The binder, a nanobody, covers a two-part surface on a DUF2007 domain-containing protein from Bacteroidota: a helix preceded by an acidic loop, and the neighbouring N-terminal strand.

Target: MEGWTCIFTTNHLHEAELIKGMLEEHQIMAITVNKQDSVYLIGEVELYVQVDEAFLAMQIINKLNRE

Starting binder: QVQLVESGGGLVQAGGSLRLSCAASGRTSSIGEMGWFRQAPGKEREFVAAISRSGGRTYYADSVKGRFTISRDNAKNTVYLQMNSLKPEDTAVYYCAALVVDYSSYPNRPEDYWGQGTQVTVSS

Modelled complex:
Amino acid sequence: MEGWTCIFTTNHLHEAELIKGMLEEHQIMAITVNKQDSVYLIGEVELYVQVDEAFLAMQIINKLNRE
Amino acid sequence: QVQLVESGGGLVQAGGSLRLSCAASGRTSSIGEMGWFRQAPGKEREFVAAISRSGGRTYYADSVKGRFTISRDNAKNTVYLQMNSLKPEDTAVYYCAALVVDYSSYPNRPEDYWGQGTQVTVSS
Repeated sequence: MEGWTCIFTTNHLHEAELIKGMLEEHQIMAITVNKQDSVYLIGEVELYVQVDEAFLAMQIINKLNRE
Repeated sequence: QVQLVESGGGLVQAGGSLRLSCAASGRTSSIGEMGWFRQAPGKEREFVAAISRSGGRTYYADSVKGRFTISRDNAKNTVYLQMNSLKPEDTAVYYCAALVVDYSSYPNRPEDYWGQGTQVTVSS
């Protein structure tokens, strides 16, 4: 996707949606791309942000990982 | 393929000001967002400020908001950090960072590049 960059990947849709919600609280638009199989939920969920917001998005995600 | 060199660090009294510069070289047309991070002794590196490719959007850590200003000059491939009202807790090594995104890849992930850092010391 031109103008967008993938800043987070997970096998758990709920984790992607949690991080998307946090980014939106900081007024950063995020798009999930769910590549999981619809029956067995095997595969990855990717989270994209606009390239101009990538540093801030990555910092927000890093804070979550620190507790 | 991108190199970053910081300058402008030094020793300054509390309440003083410094201006940091970061000059980029190499594949500079590929650089998007640029920013500043800092690391004090015994602490983890923390975000300070970021600026969009166009310069139209800026972001600051809460601890520096209102005191620091990030700017860039794309003709010179240089990003600046104007630091005013400096405090002893601002003492750290300041690192310049740049993000490159290769849109021909899928998924296109950011690749970050870092400078070697410049020391800022704020005395009371």

Numbering runs sequentially along each chain, not by an antibody scheme. All structures and effects on binding here are a prediction model's presumably reasonable guesses, not measurements.

At the helix, target Phe55 lies against binder Glu33, Phe37, Ala50, Ala97 and Leu99, and Glu33 hydrogen-bonds to the backbone of target Ala54 and Phe55. The binder's CDR2 loop faces target Asp52 and Glu53, while CDR3 follows the strand, with binder Asn108 pairing backbone to backbone with target Cys6.

Each mutant is built on the baseline, the best design so far, and compared with it. All changes are in the binder.

## Mutant 1

Carrying S52N, R57Y, L99F and N108V, the binder is probably weaker than the baseline. No reliable pose emerges. The changes remove binder Arg57's salt bridge to target Glu53 and the Asn108 amide that bonds to the backbone of target Met1 and Trp4, but the blame cannot be apportioned.

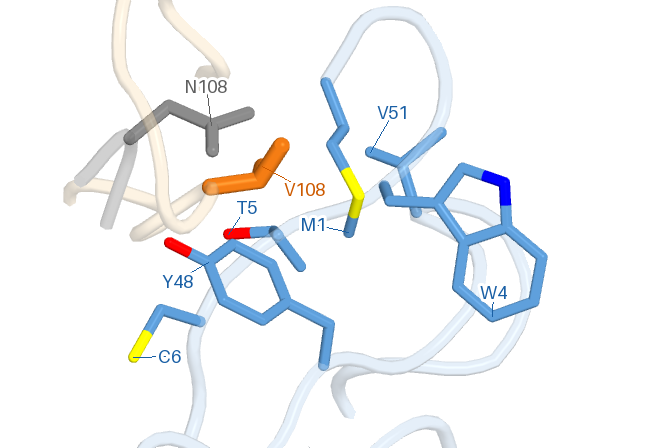
N108V, overlaid on the baseline pose near target Met1, Trp4 and Cys6, with the old side chain gray, the new orange and target residues blue. Throughout, dashed lines are the polar contacts of just the one model drawn; only those that persist from model to model count as bonds in the text.

## Mutant 2

Applied to the baseline, G55S, R57T, Y106N and D112L are predicted to favor binding strongly. Two idle binder positions join the interface: Ser55 hydrogen-bonds to target Asp52, and Leu112 brings a nonpolar side chain against target Phe55. Binder Asn106 keeps the hydrogen bond to target Lys35. These gains apparently outweigh losing the Arg57 salt bridge, and all four changes carry forward.

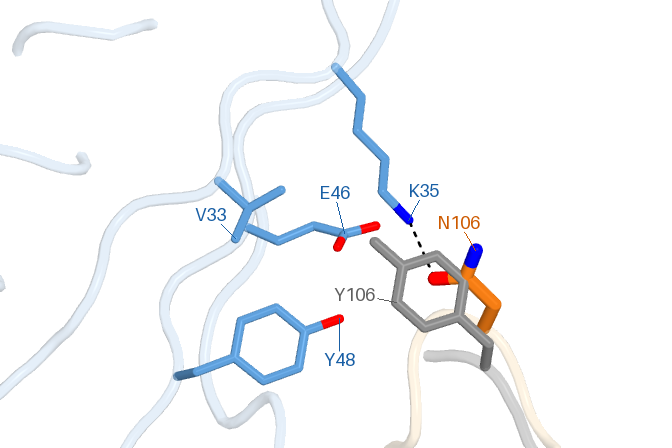
Y106N beside target Lys35, Glu46 and Tyr48.

## Mutant 3

Introduced into the binder, Y103P, N106Y and N108H give a severely compromised predicted affinity. The pose is uncertain. Binder Tyr103 normally covers target Glu2, Gly3 and Val51; proline lacks its aromatic ring and restricts the backbone, which may disturb CDR3 along the strand.

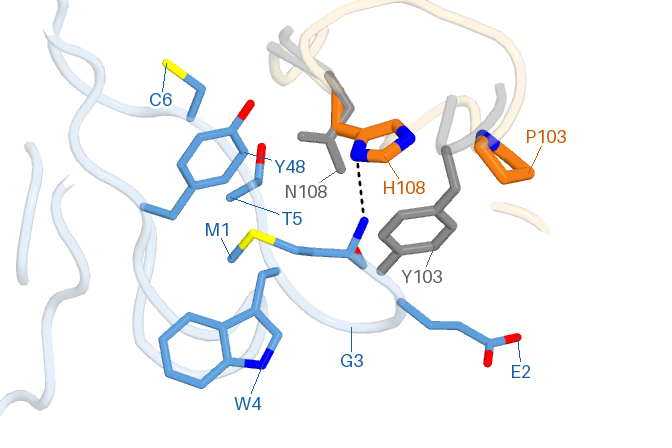
N108H and Y103P along target Met1 to Cys6.

## Mutant 4

The computed verdict on E33R, S52Q and Y103D is greatly reduced binding. The model cannot place this mutant reliably. Binder Glu33 sits at the start of the target helix, where exposed backbone NH groups welcome a carboxylate, so a positive arginine plausibly suits the site poorly.

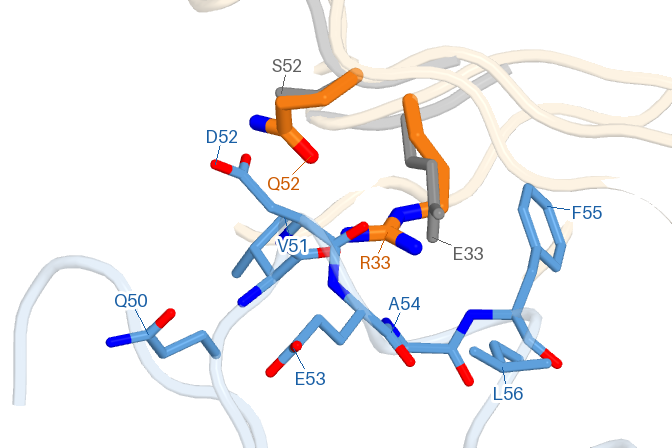
E33R and S52Q, overlaid on the baseline pose near target Asp52 to Phe55.

## Mutant 5

Once S52N and S54H are in the sequence, affinity is expected to be lower. Binder Asn52 still touches target Asp52, but the hydrogen bonds from binder positions 52 and 55 disappear, as does Glu33's bond to target Ala54. Binder His54 finds no lasting partner. Small hydroxyl groups seem to fit around this aspartate better.

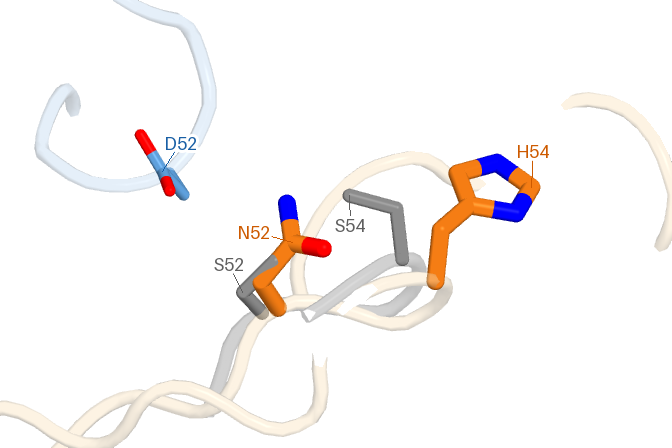
S52N and S54H beside target Asp52.

## Mutant 6

Carrying E33Q, T57R and Y103S, the binder is probably much weaker than the baseline. There is no dependable pose. Arginine at binder position 57 is compatible with the starting interface, so suspicion falls more on the lost charge at 33 and the lost ring at 103.

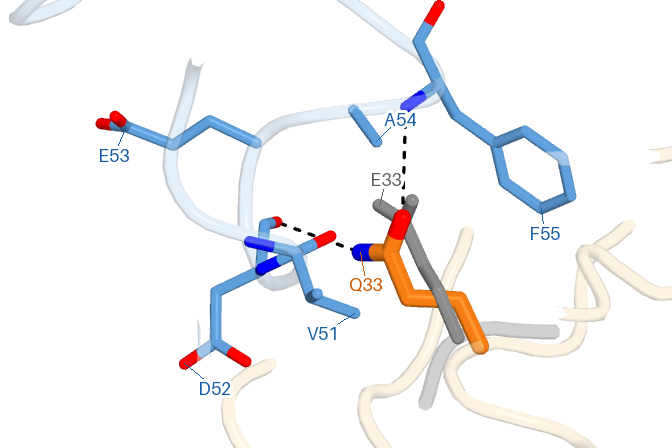
E33Q near target Asp52, Ala54 and Phe55.

## Mutant 7

Applied to the baseline, G32K, E33D, S54L and Y59P disfavor binding in the model. The shorter binder Asp33 bonds to target Thr5 instead of the helix backbone, and binder Pro59 meets target Val51 and Asp52 rather than Glu53 and Leu56. Binder Lys32 and Leu54 contribute little contact. The binder appears to shift on the target.

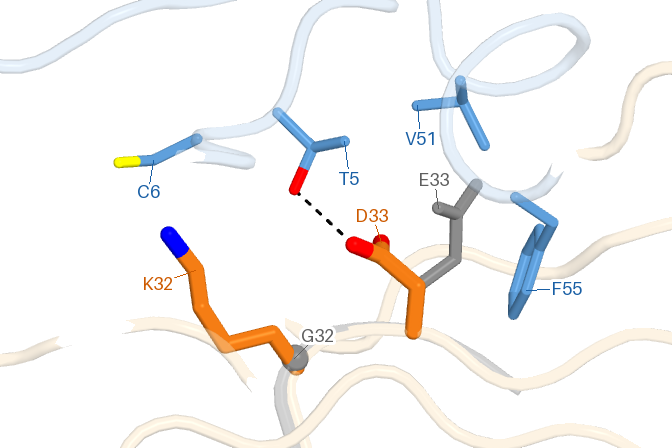
E33D and G32K near target Thr5 and Phe55, with the baseline overlaid on the new pose.

## Mutant 8

Introduced into the binder, G35A, V100T and R109Y give an improved predicted affinity. Binder Ala35 adds a methyl group against target Phe55, plausibly filling a gap left by glycine. Binder Tyr109, like the arginine before it, rests on target Cys6 and bonds to Thr9, while binder Thr100 stays off the interface. No single change can take the credit, and all three join the baseline.

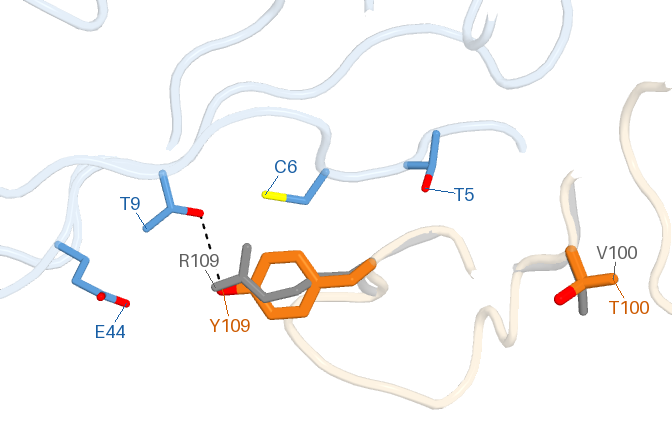
R109Y and V100T with target Thr5, Cys6 and Thr9.

## Mutant 9

The computed verdict on S52N, Y59F, Y109R and P110L is sharply reduced binding. With the pose unresolved, only the old contacts offer clues. The binder loses two hydroxyls that bond to target Asp52 and Glu53, along with the proline that lies against target Met58.

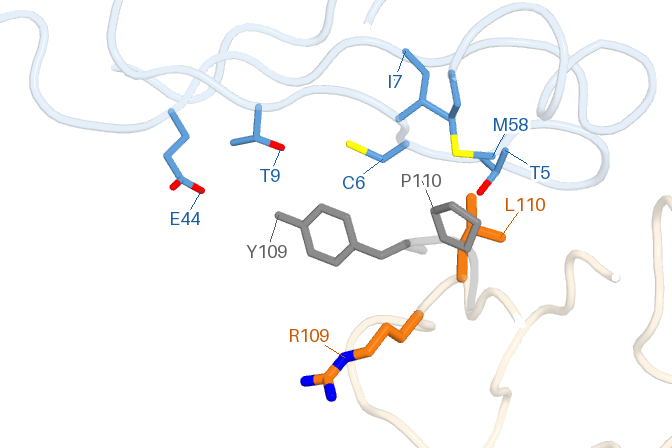
P110L and Y109R, overlaid on the baseline pose near target Cys6, Thr9 and Met58.

## Mutant 10

Once S54T and S105K are in the sequence, affinity is predicted to be higher. Binder Thr54 only grazes target Asp52, as serine does, and position 105 has no stable contact before or after. The contacts do not explain the gain, though added positive charge might suit this acidic target. Both changes are kept.

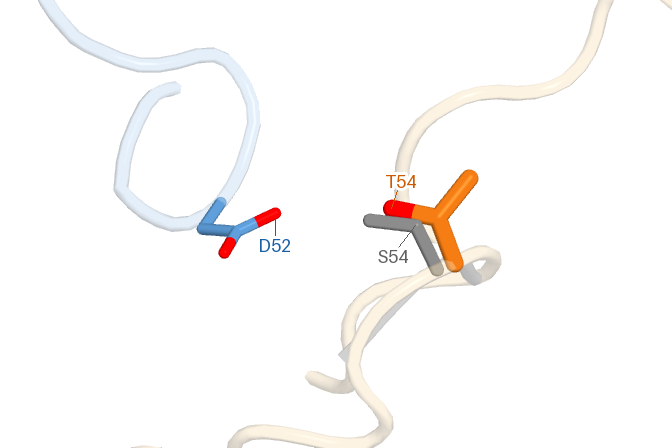
S54T beside target Asp52.

## Mutant 11

Carrying E33R, N106G and P110L, the binder is predicted to be far weaker than the baseline. Its placement is unreliable. Three anchors are altered together: the carboxylate at the helix start, the amide bonding to target Lys35 and the ring against target Met58. Any of them could matter.

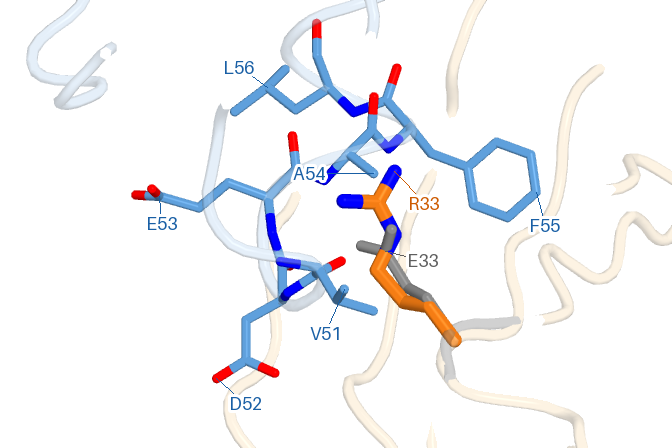
E33R, overlaid on the baseline pose near target Ala54 and Phe55.

## Mutant 12

Applied to the baseline, E33R, S55F, Y59F and N108G heavily disfavor modelled binding. No convincing complex forms. Besides reversing the charge at binder position 33, the changes strip away side-chain hydrogen bonds to target Asp52, Glu53 and the strand backbone, probably loosening both parts of the interface.

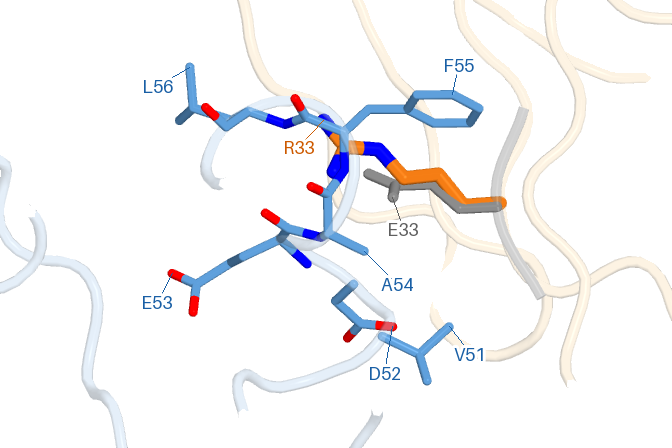
E33R, overlaid on the baseline pose beside target Val51 to Leu56.

## Mutant 13

Introduced into the binder, T57K, P107W and Y109T give a much poorer computed affinity. Binder Lys57 gains a salt bridge to target Glu53, but CDR3 rearranges. Its bulky Trp107 meets target Trp4, Ile31 and Tyr48 instead of Cys6 and Glu46, and the bonds to target Thr9 and Lys35 vanish. One new ion pair apparently cannot pay for a displaced loop.

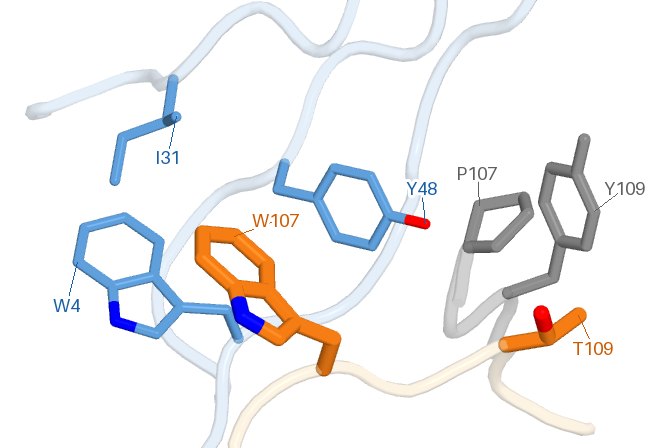
P107W and Y109T with target Trp4, Ile31 and Tyr48, the baseline overlaid on the new pose.

## Mutant 14

The predicted verdict on A35S, V101E and Y103L is greatly reduced binding. The geometry is uncertain. Serine puts a polar group beside target Phe55, glutamate replaces a valine resting on target Thr5, and leucine lacks tyrosine's broad face. Each could spoil close packing.

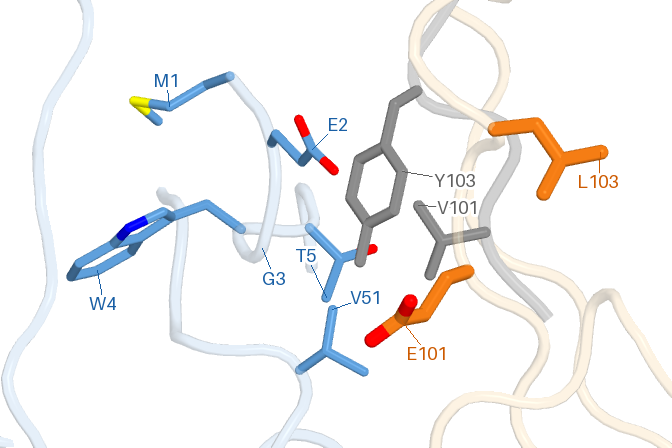
Y103L and V101E, overlaid on the baseline pose near target Glu2, Gly3 and Thr5.

## Mutant 15

Once A98K, N108V and Y109W are in the sequence, modelled affinity is lower. Binder Val108 retains backbone pairing with target Cys6 but cannot make asparagine's side-chain hydrogen bonds. Binder Trp109 spreads over target Cys6 to Thr9 yet loses the Thr9 bond, and binder Lys98 remains peripheral. Binder Tyr59 also releases target Glu53. More packing seems a poor trade for these polar contacts.

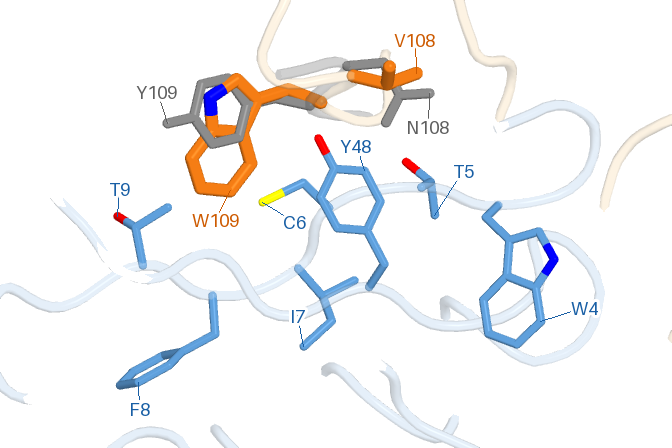
N108V and Y109W along target Trp4 to Thr9 and Tyr48.

## Mutant 16

Carrying N106Y and Y109R, the binder is expected to be much weaker than the baseline. Both changes restore starting residues. Binder Tyr106 touches target Lys35 without a hydrogen bond, Arg109 preserves its position's contacts, and Tyr59 loses its bond to target Glu53. These modest differences do not fully explain so large a drop, especially as Tyr106 does bond to Lys35 in the starting design.

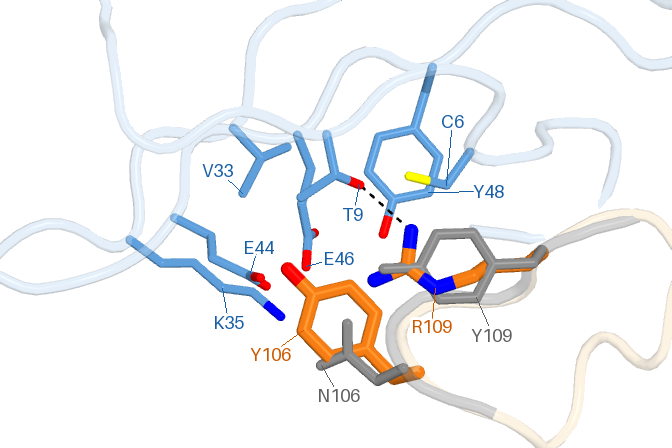
Y109R and N106Y near target Cys6, Thr9 and Lys35.

## Mutant 17

Applied to the baseline, E33I, Y59N and Y103L strongly disfavor predicted binding. The model settles on no trustworthy arrangement. Isoleucine's side chain cannot accept hydrogen bonds from the target helix, and removing two tyrosines probably reduces coverage of target Leu56 and the N-terminus.

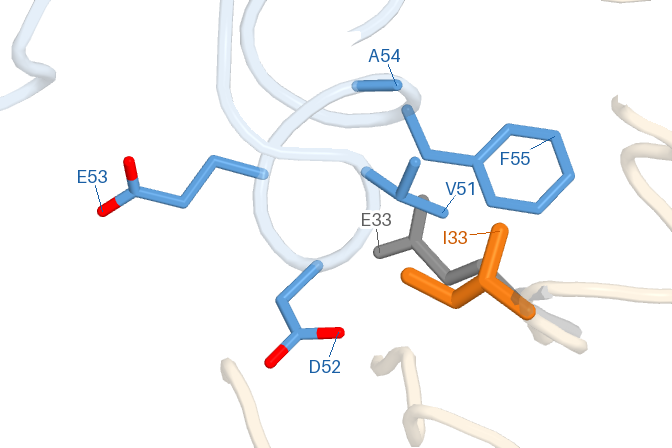
E33I near target Asp52, Ala54 and Phe55.

## Mutant 18

Introduced into the binder, E33Q, Y103D and Y109R give a badly compromised computed affinity. The pose is again doubtful. Glutamine keeps glutamate's length without its charge, while binder Asp103 may be repelled by target Glu2. Their effects cannot be separated from the return to Arg109.

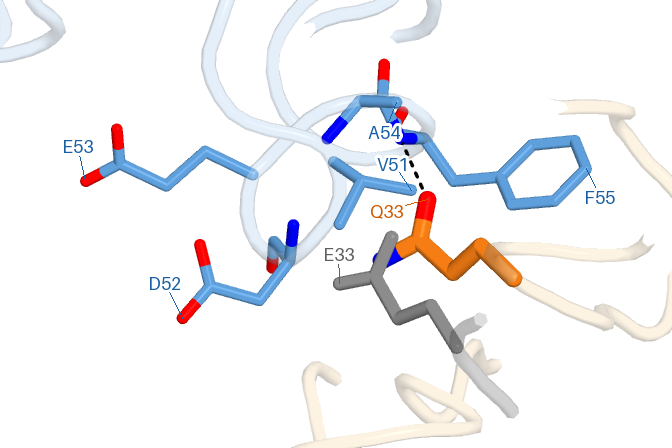
E33Q beside target Val51 to Phe55.

## What the target wants

The best design is mutant 10, predicted to bind far better than the start, with a confidently modelled interface. It carries G35A, S54T, G55S, R57T, V100T, S105K, Y106N, R109Y and D112L.

Final binder: QVQLVESGGGLVQAGGSLRLSCAASGRTSSIGEMAWFRQAPGKEREFVAAISRTSGTTYYADSVKGRFTISRDNAKNTVYLQMNSLKPEDTAVYYCAALTVDYSKNPNYPELYWGQGTQVTVSS

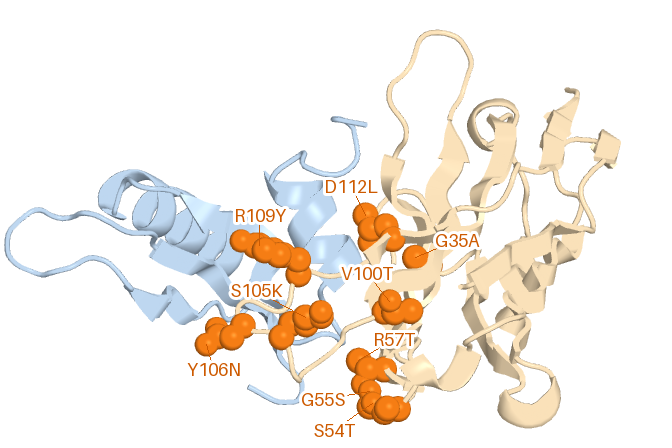
The final complex, with the target pale blue, the binder pale orange and side chains that differ from the start as orange spheres.

At the helix, the predictions favor a nonpolar pocket for target Phe55, built from binder Ala35, Phe37, Ala97, Leu99 and Leu112, with Glu33 reaching the helix backbone and Pro110 against target Met58. At the acidic loop they favor hydroxyl donors: binder Ser52 and Ser55 for target Asp52, and binder Tyr59 for target Glu53. A salt bridge from binder position 57 appears dispensable.

Along the strand, they favor a CDR3 that packs through Val101, Tyr103 and a compact Pro107, and hydrogen-bonds through Asn106, Asn108 and Tyr109 to target Lys35, the strand backbone and Thr9, respectively.

They disfavor replacing binder Glu33 or Tyr103, enlarging Ser52 or Pro107, and trading hydrogen bonds for bulk. Because every mutant combines changes, these preferences are inferences from recurring patterns rather than isolated effects.